# Fitting a nanobody to the β-sheet of Devosia LolA

This site on LolA, a cell envelope biogenesis protein from an unclassified Devosia, mixes aromatic and aliphatic side chains with amides, hydroxyls and carboxylates, spread over β-strands and their neighboring loops. A binder has to match that shape while paying for the water it strips from each polar group. All structures and binding effects here come from evaluating computer-built complexes, and none is measured.

The target sequence: MATSLVLPATLSLAQEEPRRLTEEEIALINAISAHNSQIRTMAGRFNQIDTQGYRAEGTFYLARPGKIRFRYDPPSRQEIMSIGQGFYVIDRKEKTQYAYPQDKIPLRQFLDEKIDLLRAGLVAISQSDAYLELTLQDETPAGTVRIALVFDKESQELVQWVLTSPDGSELTFSLYDVEKDVAIPASYFYLNINDYNKIDAPE

The starting nanobody: QVQLQESGGGLVQPGGSLRLSCAASGTTISNKLMGWYRQAPGKERELVASIFMFVFILYAESVEGRFTISRDNVKNTLYLQMNSLKPEDTAMYYCRDFWTNSWGQGTQVTVSS

This is the structural model for those sequences.
């Protein structure tokens, strides 16, 4: 005897509905969006920590719209770049590249010419005395992914973000020694992709 | 020293399923670019699936919708769930850590009637 199963409603798994934001919260999110939209460039240091305690550090460069580069400190030769050609993870020692659609990266809404965090998939807002945390949610081939953007309330600037995987693993990026609106040579956001072998190339 | 060890291959009928595992030692896979490749006899090795920082996943068009790459950071193990297997999926399957350019020894998957 064959039994047919009706798919339960729980297969659409409810994401928590965003609560209604107060007028004060909306104003704060809009102020953060406007402030960061005025910052055309940033350069500084980053620290990366995962759930297992792996740590990495490096320098970063950001140029709005759409450009960010992370250069890991030696002995690492890796870089992560979002640039006009796309999103790339490269290894300068092995001469390899991994290309990913630029419009699918988790931080993309913060890199827009005009930032609008209210329309970026916001699912939560949290505050402390010093910080505002905005959680954005994204559906990816890996499942539901969240990015928590953490802003210093006094400066209104991004200081940290946390990527959370569907299994609860976290990857934290923290920014420090940041300089805003500095001149960054255009060459910092240039990659001759032909110098790097794609990871799907024949061996 | 990085070592990758694949397992879970075998003989399976068309339409069947297999789960490949790649146990890593000497490295932590949680935030690295990792991938599964395959090589059929007389063919070049081809990328099947890749994962970077658990959110950047790409699949070869021929396996999209049938294969799922994932990992368990506590076990330090990469997985490839292969469903709806076809004879053209027959190949030696390899795990790769791109940062160290390390490869496993491979595990054979054979799909035959």
């Amino acid at each position: 005897m064959a039994t047919s199963l009706v798919l339960p409603a729980t297969l659409s798994l409810a994401q928590e509905e965003p609560r209604r934001l107060t007028e004060e919260e909306i104003a704060l999110i809009n102020a953060i969006s406007a402030h960061n939209s005025q910052i055309r460039t940033m350069a500084g240091r980053f620290n990366q920590i995962d759930t297992q305690g792996y740590r990495a550090e490096g320098t970063f460069y950001l140029a709005r719209p759409g450009k960010i580069r992370f250069r890991y400190d030696p002995p690492s030769r890796q870089e992560i770049m979002s640039i006009g050609q796309g999103f790339y993870v490269i290894d300068r020692k092995e001469k390899t590249q991994y290309a990913y659609p630029q419009d699918k990266i988790p931080l993309r809404q913060f890199l827009d010419e005009k930032i609008d965090l209210l329309r970026a998939g916001l699912v939560a807002i949290s505050q402390s005395d010093a910080y505002l945390e905005l959680t954005l949610q994204d559906e990816t081939p890996a499942g539901t992914v969240r990015i928590a953007l953490v802003f210093d309330k006094e400066s209104q600037e991004l200081v940290q973000w946390v990527l959370t995987s569907p299994d609860g693993s976290e990857l934290t990026f923290s920014l420090y020694d940041v300089e805003k609106d500095v001149a960054i040579p255009a060459s910092y956001f240039y990659l001759n992709i032909n110098d790097y072998n794609k990871i799907d190339a024949p061996e | 020293q990085v070592q990758l060890q694949e397992s879970g291959g075998g003989l399976v009928q068309p339409g069947g399923s297999l789960r490949l595992s790649c146990a890593a030692s000497g490295t932590t896979i949680s935030n690295k670019l990792m991938g599964w490749y395959r090589q059929a006899p007389g063919k070049e090795r081809e990328l099947v699936a890749s994962i970077f920082m658990f959110v950047f996943i790409l699949y070869a068009e021929s396996v999209e919708g049938r294969f799922t790459i994932s990992r368990d950071n506590v076990k330090n193990t990469l997985y490839l769930q292969m469903n709806s297997l076809k004879p053209e999926d027959t190949a030696m399957y390899y795990c790769r850590d791109f940062w160290t350019n390390s490869w496993g020894q491979g595990t054979q998957v054979t799909v035959s009637s």

Numbering is sequential along each chain and follows no antibody scheme. Each trial is built on the running best and compared with it.

## Trial 1: S50N

S50N underperforms in silico and is dropped. The binder's Ser50, in CDR2, lies against target Tyr98, while the asparagine variant yields no reliable pose. There may be too little room for an amide, but that is only an inference.

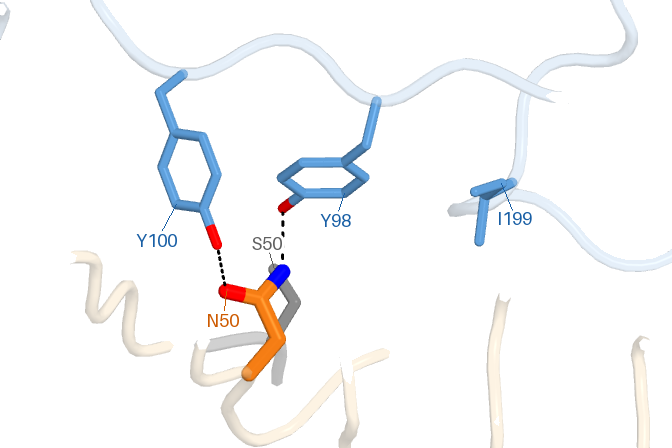
S50N near target Tyr98, Tyr100 and Ile199, with the old side chain gray, the new one orange and target residues blue. The close-ups each come from a single predicted structure, whose polar contacts are dashed; the text goes by what most predictions agree on, which may be fewer bonds.

## Trial 2: N31D

N31D is predicted to weaken binding, so the starting design stands. Asn31 in CDR1 rests on target Tyr54, and the aspartate variant cannot be placed with confidence. Since size hardly changes, the likely costs are a lost hydrogen-bond donor and a negative charge near target Asp50.

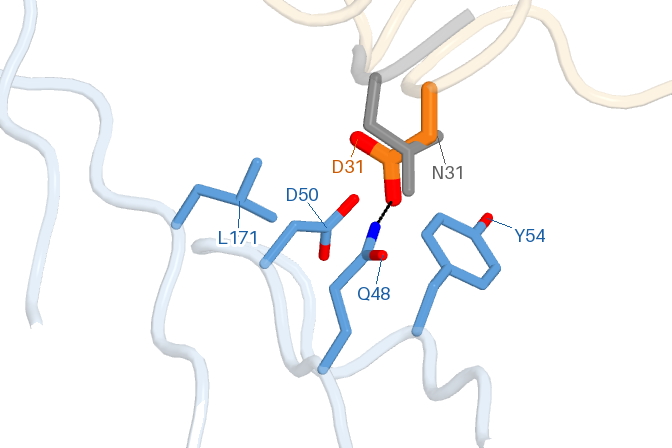
N31D with target Gln48, Asp50 and Tyr54.

## Trial 3: W99Y

W99Y ranks worse and is not kept. Trp99 in CDR3 contacts target Gln78 and Val89. Tyrosine offers a smaller ring tipped with a hydroxyl, but without a trustworthy model of this complex, contacts cannot explain the loss.

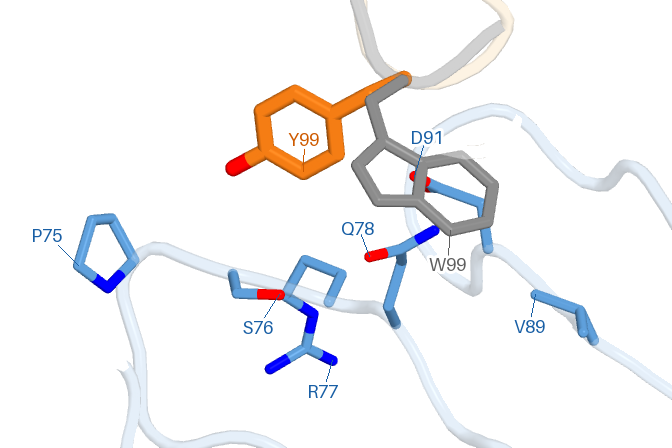
W99Y with target Gln78, Val89 and Asp91.

## Trial 4: L33V+F54L+Y59F

L33V+F54L+Y59F outperforms the start in silico and becomes the running best. In CDR1, Val33 keeps leucine's contact with target Tyr98 but gives up Ile199. In CDR2, Phe54 lies along target Leu163, Thr164 and Ser165, whereas Leu54 meets Ser165, Ser169, Glu170 and Leu171. Binder Phe59 reaches target Pro141, where tyrosine has no steady partner.

The whole pose shifts. Binder Asn31 and Ser50 gain hydrogen bonds to target Gln48 and Tyr98, respectively, and some framework contacts disappear. The benefit may come from this reseating, and no single mutation can take the credit.

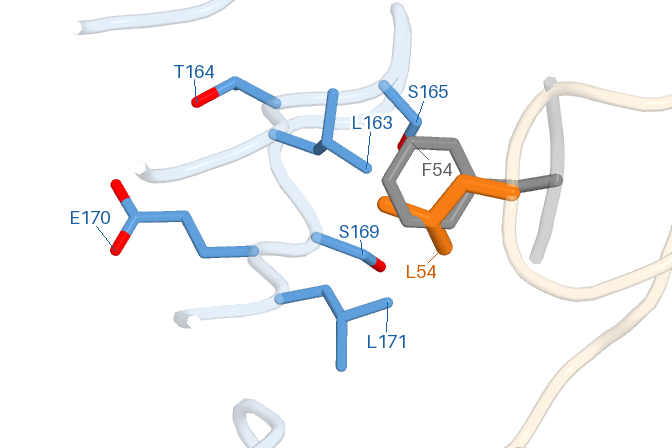
F54L with target Leu163, Ser165, Ser169 and Leu171.

## Trial 5: S30M

S30M is computed to be unfavorable, and serine stays. Ser30 in CDR1 hydrogen-bonds to target Asp50, which methionine can only lean against. Leaving a carboxylate without its donor is a plausible cost, and binder Asn31 also loses touch with target Tyr54.

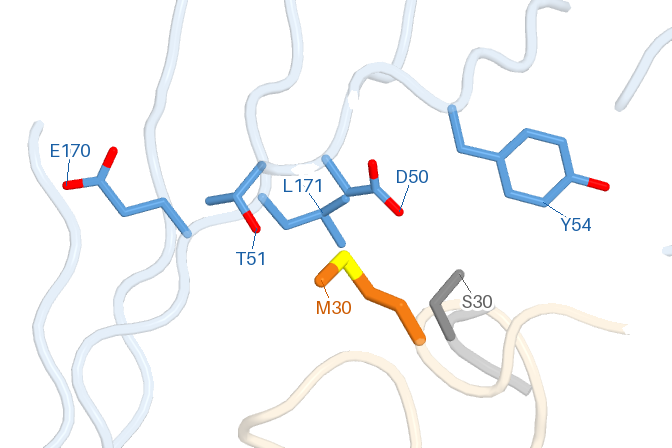
S30M with target Asp50, Thr51 and Tyr54.

## Trial 6: W99L

W99L is predicted to strengthen binding and is carried forward. At this stage, binder Trp99 hydrogen-bonds to target Gln78 and touches Val89, Ile90 and Asp91. Leucine still meets Gln78 and Asp91, reaches Thr96 and Gln97, and forms a backbone hydrogen bond with Thr96.

Binder Asn31 gains hydrogen bonds to target Tyr72 and Gln78, although binder Phe56 loses its backbone bond to target Tyr98. Replacing the flat, rigid indole may let CDR3 settle closer to the strand.

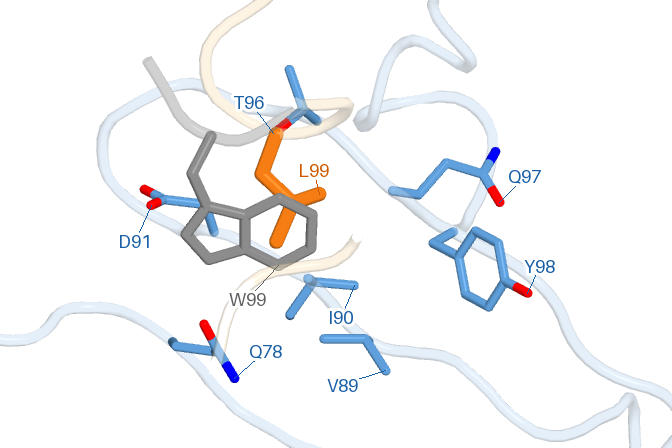
W99L with target Gln78, Asp91, Thr96 and Gln97.

## Trial 7: S30K+R96S+L99T

S30K+R96S+L99T ranks worse, leaving the running best unchanged. Binder Lys30 touches target Tyr54, as serine now does. In CDR3, Ser96 loses arginine's contact with target Ile199, including a hydrogen bond to its backbone. Binder Thr99 keeps the backbone bond to target Thr96, but its packing shrinks to Asp91. Either shortened CDR3 side chain could be responsible, and an effect of the lysine is not excluded.

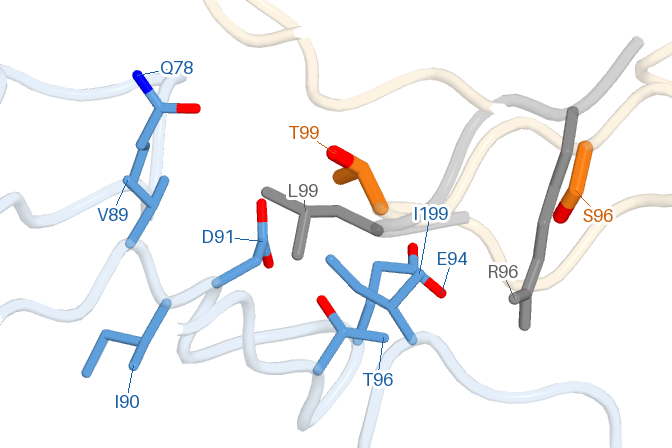
R96S+L99T with target Asp91, Thr96 and Ile199.

## Trial 8: M53W

M53W is computed to be favorable and joins the running best. Met53 in CDR2 sits among target Ile80, Leu171 and Phe173. Tryptophan retains these, extends to Phe70, Pro106 and Leu163, and hydrogen-bonds to Tyr72. This suggests a hydrophobic pocket that methionine only partly fills. An indole supplies both a broad nonpolar face and an NH that can pair with a hydroxyl.

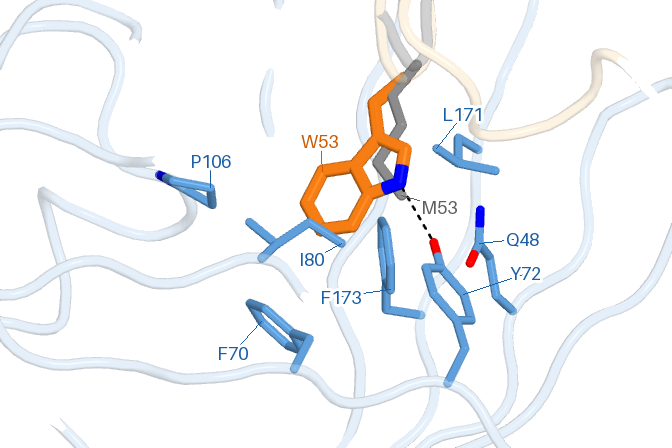
M53W with target Phe70, Tyr72, Ile80, Leu171 and Phe173.

## Trial 9: L58M+F98L

With L58M+F98L the design ranks better, and both mutations are kept. Leu58 in CDR2 only grazes target Tyr98 and Tyr100, while the longer, more flexible methionine lies against both and reaches Ala201 and Pro202. In CDR3, Leu98 keeps phenylalanine's target partners, Tyr98 and Ile199. The binder's framework Leu47 also picks up target Tyr98 and Ala201. The contacts point toward the methionine, but neither mutation is tested alone.

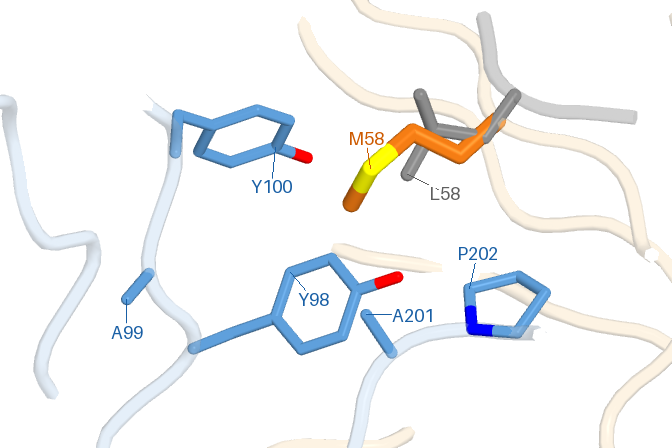
L58M with target Tyr98, Tyr100, Ala201 and Pro202.

## Trial 10: F52L+W53V+L99V

F52L+W53V+L99V underperforms by a wide margin in silico and is discarded. In the running best, binder Phe52 covers target Ile80, Phe87, Val89 and Tyr100, binder Trp53 fills its pocket, and binder Leu99 meets target Val89, Ile90, Thr96 and Gln97. The variant has no dependable pose. Every replacement is hydrophobic but smaller, so lost volume is a reasonable guess, though the blame cannot be divided.

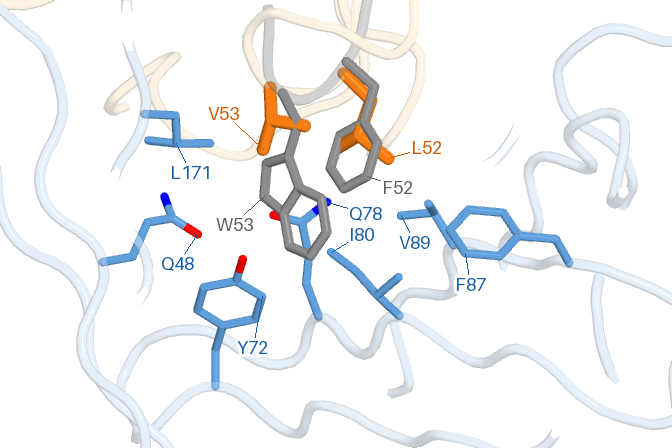
F52L+W53V with target Tyr72, Ile80, Phe87 and Val89.

## Trial 11: L99D

L99D is predicted to weaken binding greatly, so leucine stays. The binder shifts, and its Asp99 hydrogen-bonds to target Ser76 and touches Gln78. Leucine's packing around target Val89 and its backbone bond to Thr96 are gone. A carboxylate is expensive to bury, which may explain why it leaves this partly nonpolar patch.

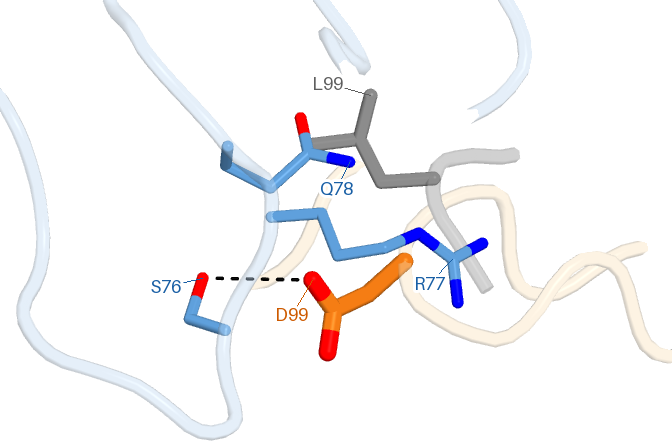
L99D with target Ser76, Arg77 and Gln78, the old binder superimposed on the new pose.

## Trial 12: L99F

L99F ranks far worse and is rejected. Phenylalanine touches all of leucine's target partners plus Asp91, Tyr98 and Ile199, but lacks the backbone hydrogen bond to Thr96. Binder Leu47 and Met58 lose target Ala201, and binder Glu61 loses its main-chain bond to target Glu203. The ring seems to gain neighbors at the expense of the wider fit.

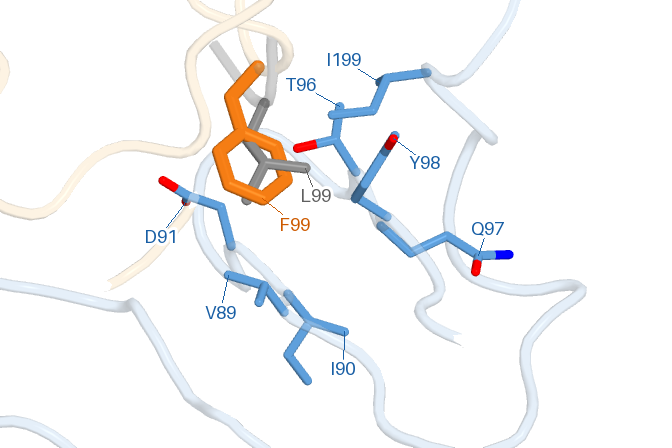
L99F with target Val89, Thr96, Tyr98 and Ile199.

## Trial 13: W53D

W53D is computed to be strongly unfavorable, and tryptophan is retained. Binder Asp53 hydrogen-bonds to target Gln48, but of the pocket lining it touches only Leu171. The neighboring binder Phe52 also loses target Phe87. The new bond probably cannot repay emptying a hydrophobic pocket and placing a charge beside it.

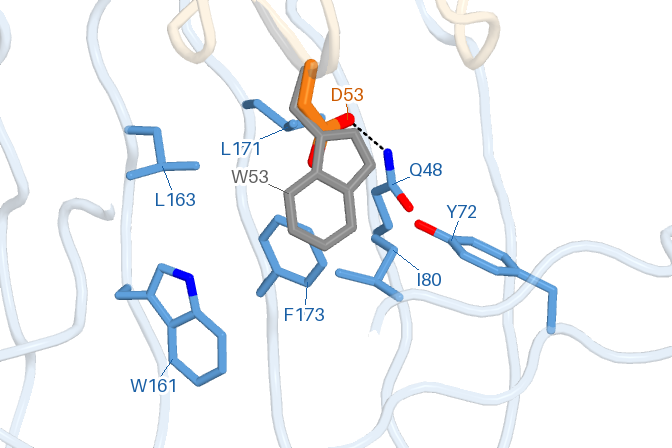
W53D with target Gln48, Ile80, Trp161 and Leu171.

## Trial 14: N31L

N31L underperforms the running best in silico and is set aside. Binder Asn31 hydrogen-bonds to target Gln48 and Tyr54 and nestles against Tyr72. Leucine preserves the backbone bond to target Gln78 and touches Ala56, but its side chain cannot hydrogen-bond. Together with N31D, this suggests that the spot prefers a neutral, polar group.

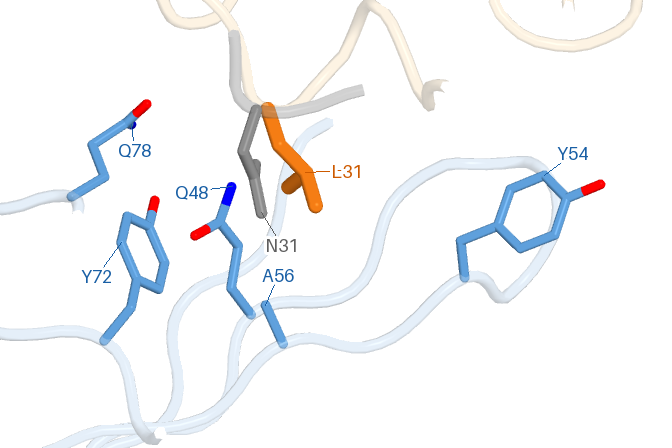
N31L with target Gln48, Tyr54, Ala56 and Gln78.

## Trial 15: S30A+K32R+R96F

A large predicted weakening of binding follows S30A+K32R+R96F, which is not adopted. In CDR1, Ala30 touches target Tyr54 as serine does, and Arg32, like lysine, only brushes target Gln78. Binder Phe96 sits against target Ile199, which arginine by now hardly reaches. Elsewhere the binder gains some contacts, but its Leu47 loses target Ala201 and Pro202, and its Trp53 loses target Trp161. These modest changes do not explain so large a drop.

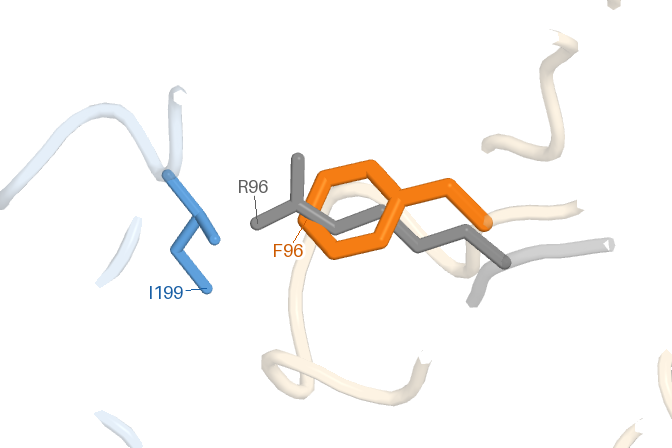
R96F with target Ile199.

## The overall best design

The best design comes from trial 9 and carries L33V+M53W+F54L+L58M+Y59F+F98L+W99L. It ranks far better than the start, and its interface is predicted with confidence.

Its sequence: QVQLQESGGGLVQPGGSLRLSCAASGTTISNKVMGWYRQAPGKERELVASIFWLVFIMFAESVEGRFTISRDNVKNTLYLQMNSLKPEDTAMYYCRDLLTNSWGQGTQVTVSS

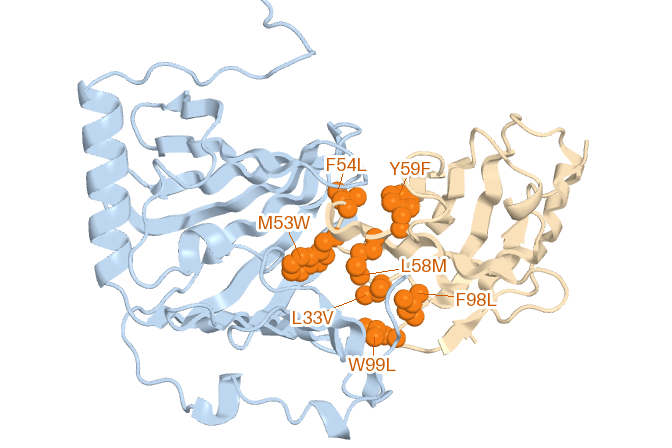
The final complex, with the target pale blue, the binder pale orange and side chains that differ from the start as orange spheres.

## What this target wants from a binder

The predictions favor a hydrophobic CDR2 built around a large aromatic at binder position 53. Tryptophan is the best residue tried there, filling the pocket around target Phe70, Ile80, Leu171 and Phe173 while bonding to Tyr72. Binder Phe52 and Phe56 cover target Phe87 and Tyr100, and binder Met58 spans from target Tyr98 to Pro202. Met58, like Val33, Leu54, Phe59 and Leu98 in the binder, is supported only as part of a combination.

At binder position 99, the models prefer a medium-sized aliphatic side chain, leucine, with a backbone hydrogen bond to target Thr96. The polar contacts favor neutral partners: an amide at binder position 31 for target Gln48 and Tyr54, and a small hydroxyl at binder position 50 for target Tyr98.

On the binder, the predictions argue against aspartate at 31, 53 or 99, aromatic rings at 99, leucine at 31, methionine at 30 and asparagine at 50. They also disfavor shrinking 52, 53 and 99 together, and both combinations that replace Ser30 and Arg96. Added bulk is favored where a pocket appears to have room for it, and disfavored where it costs an existing hydrogen bond.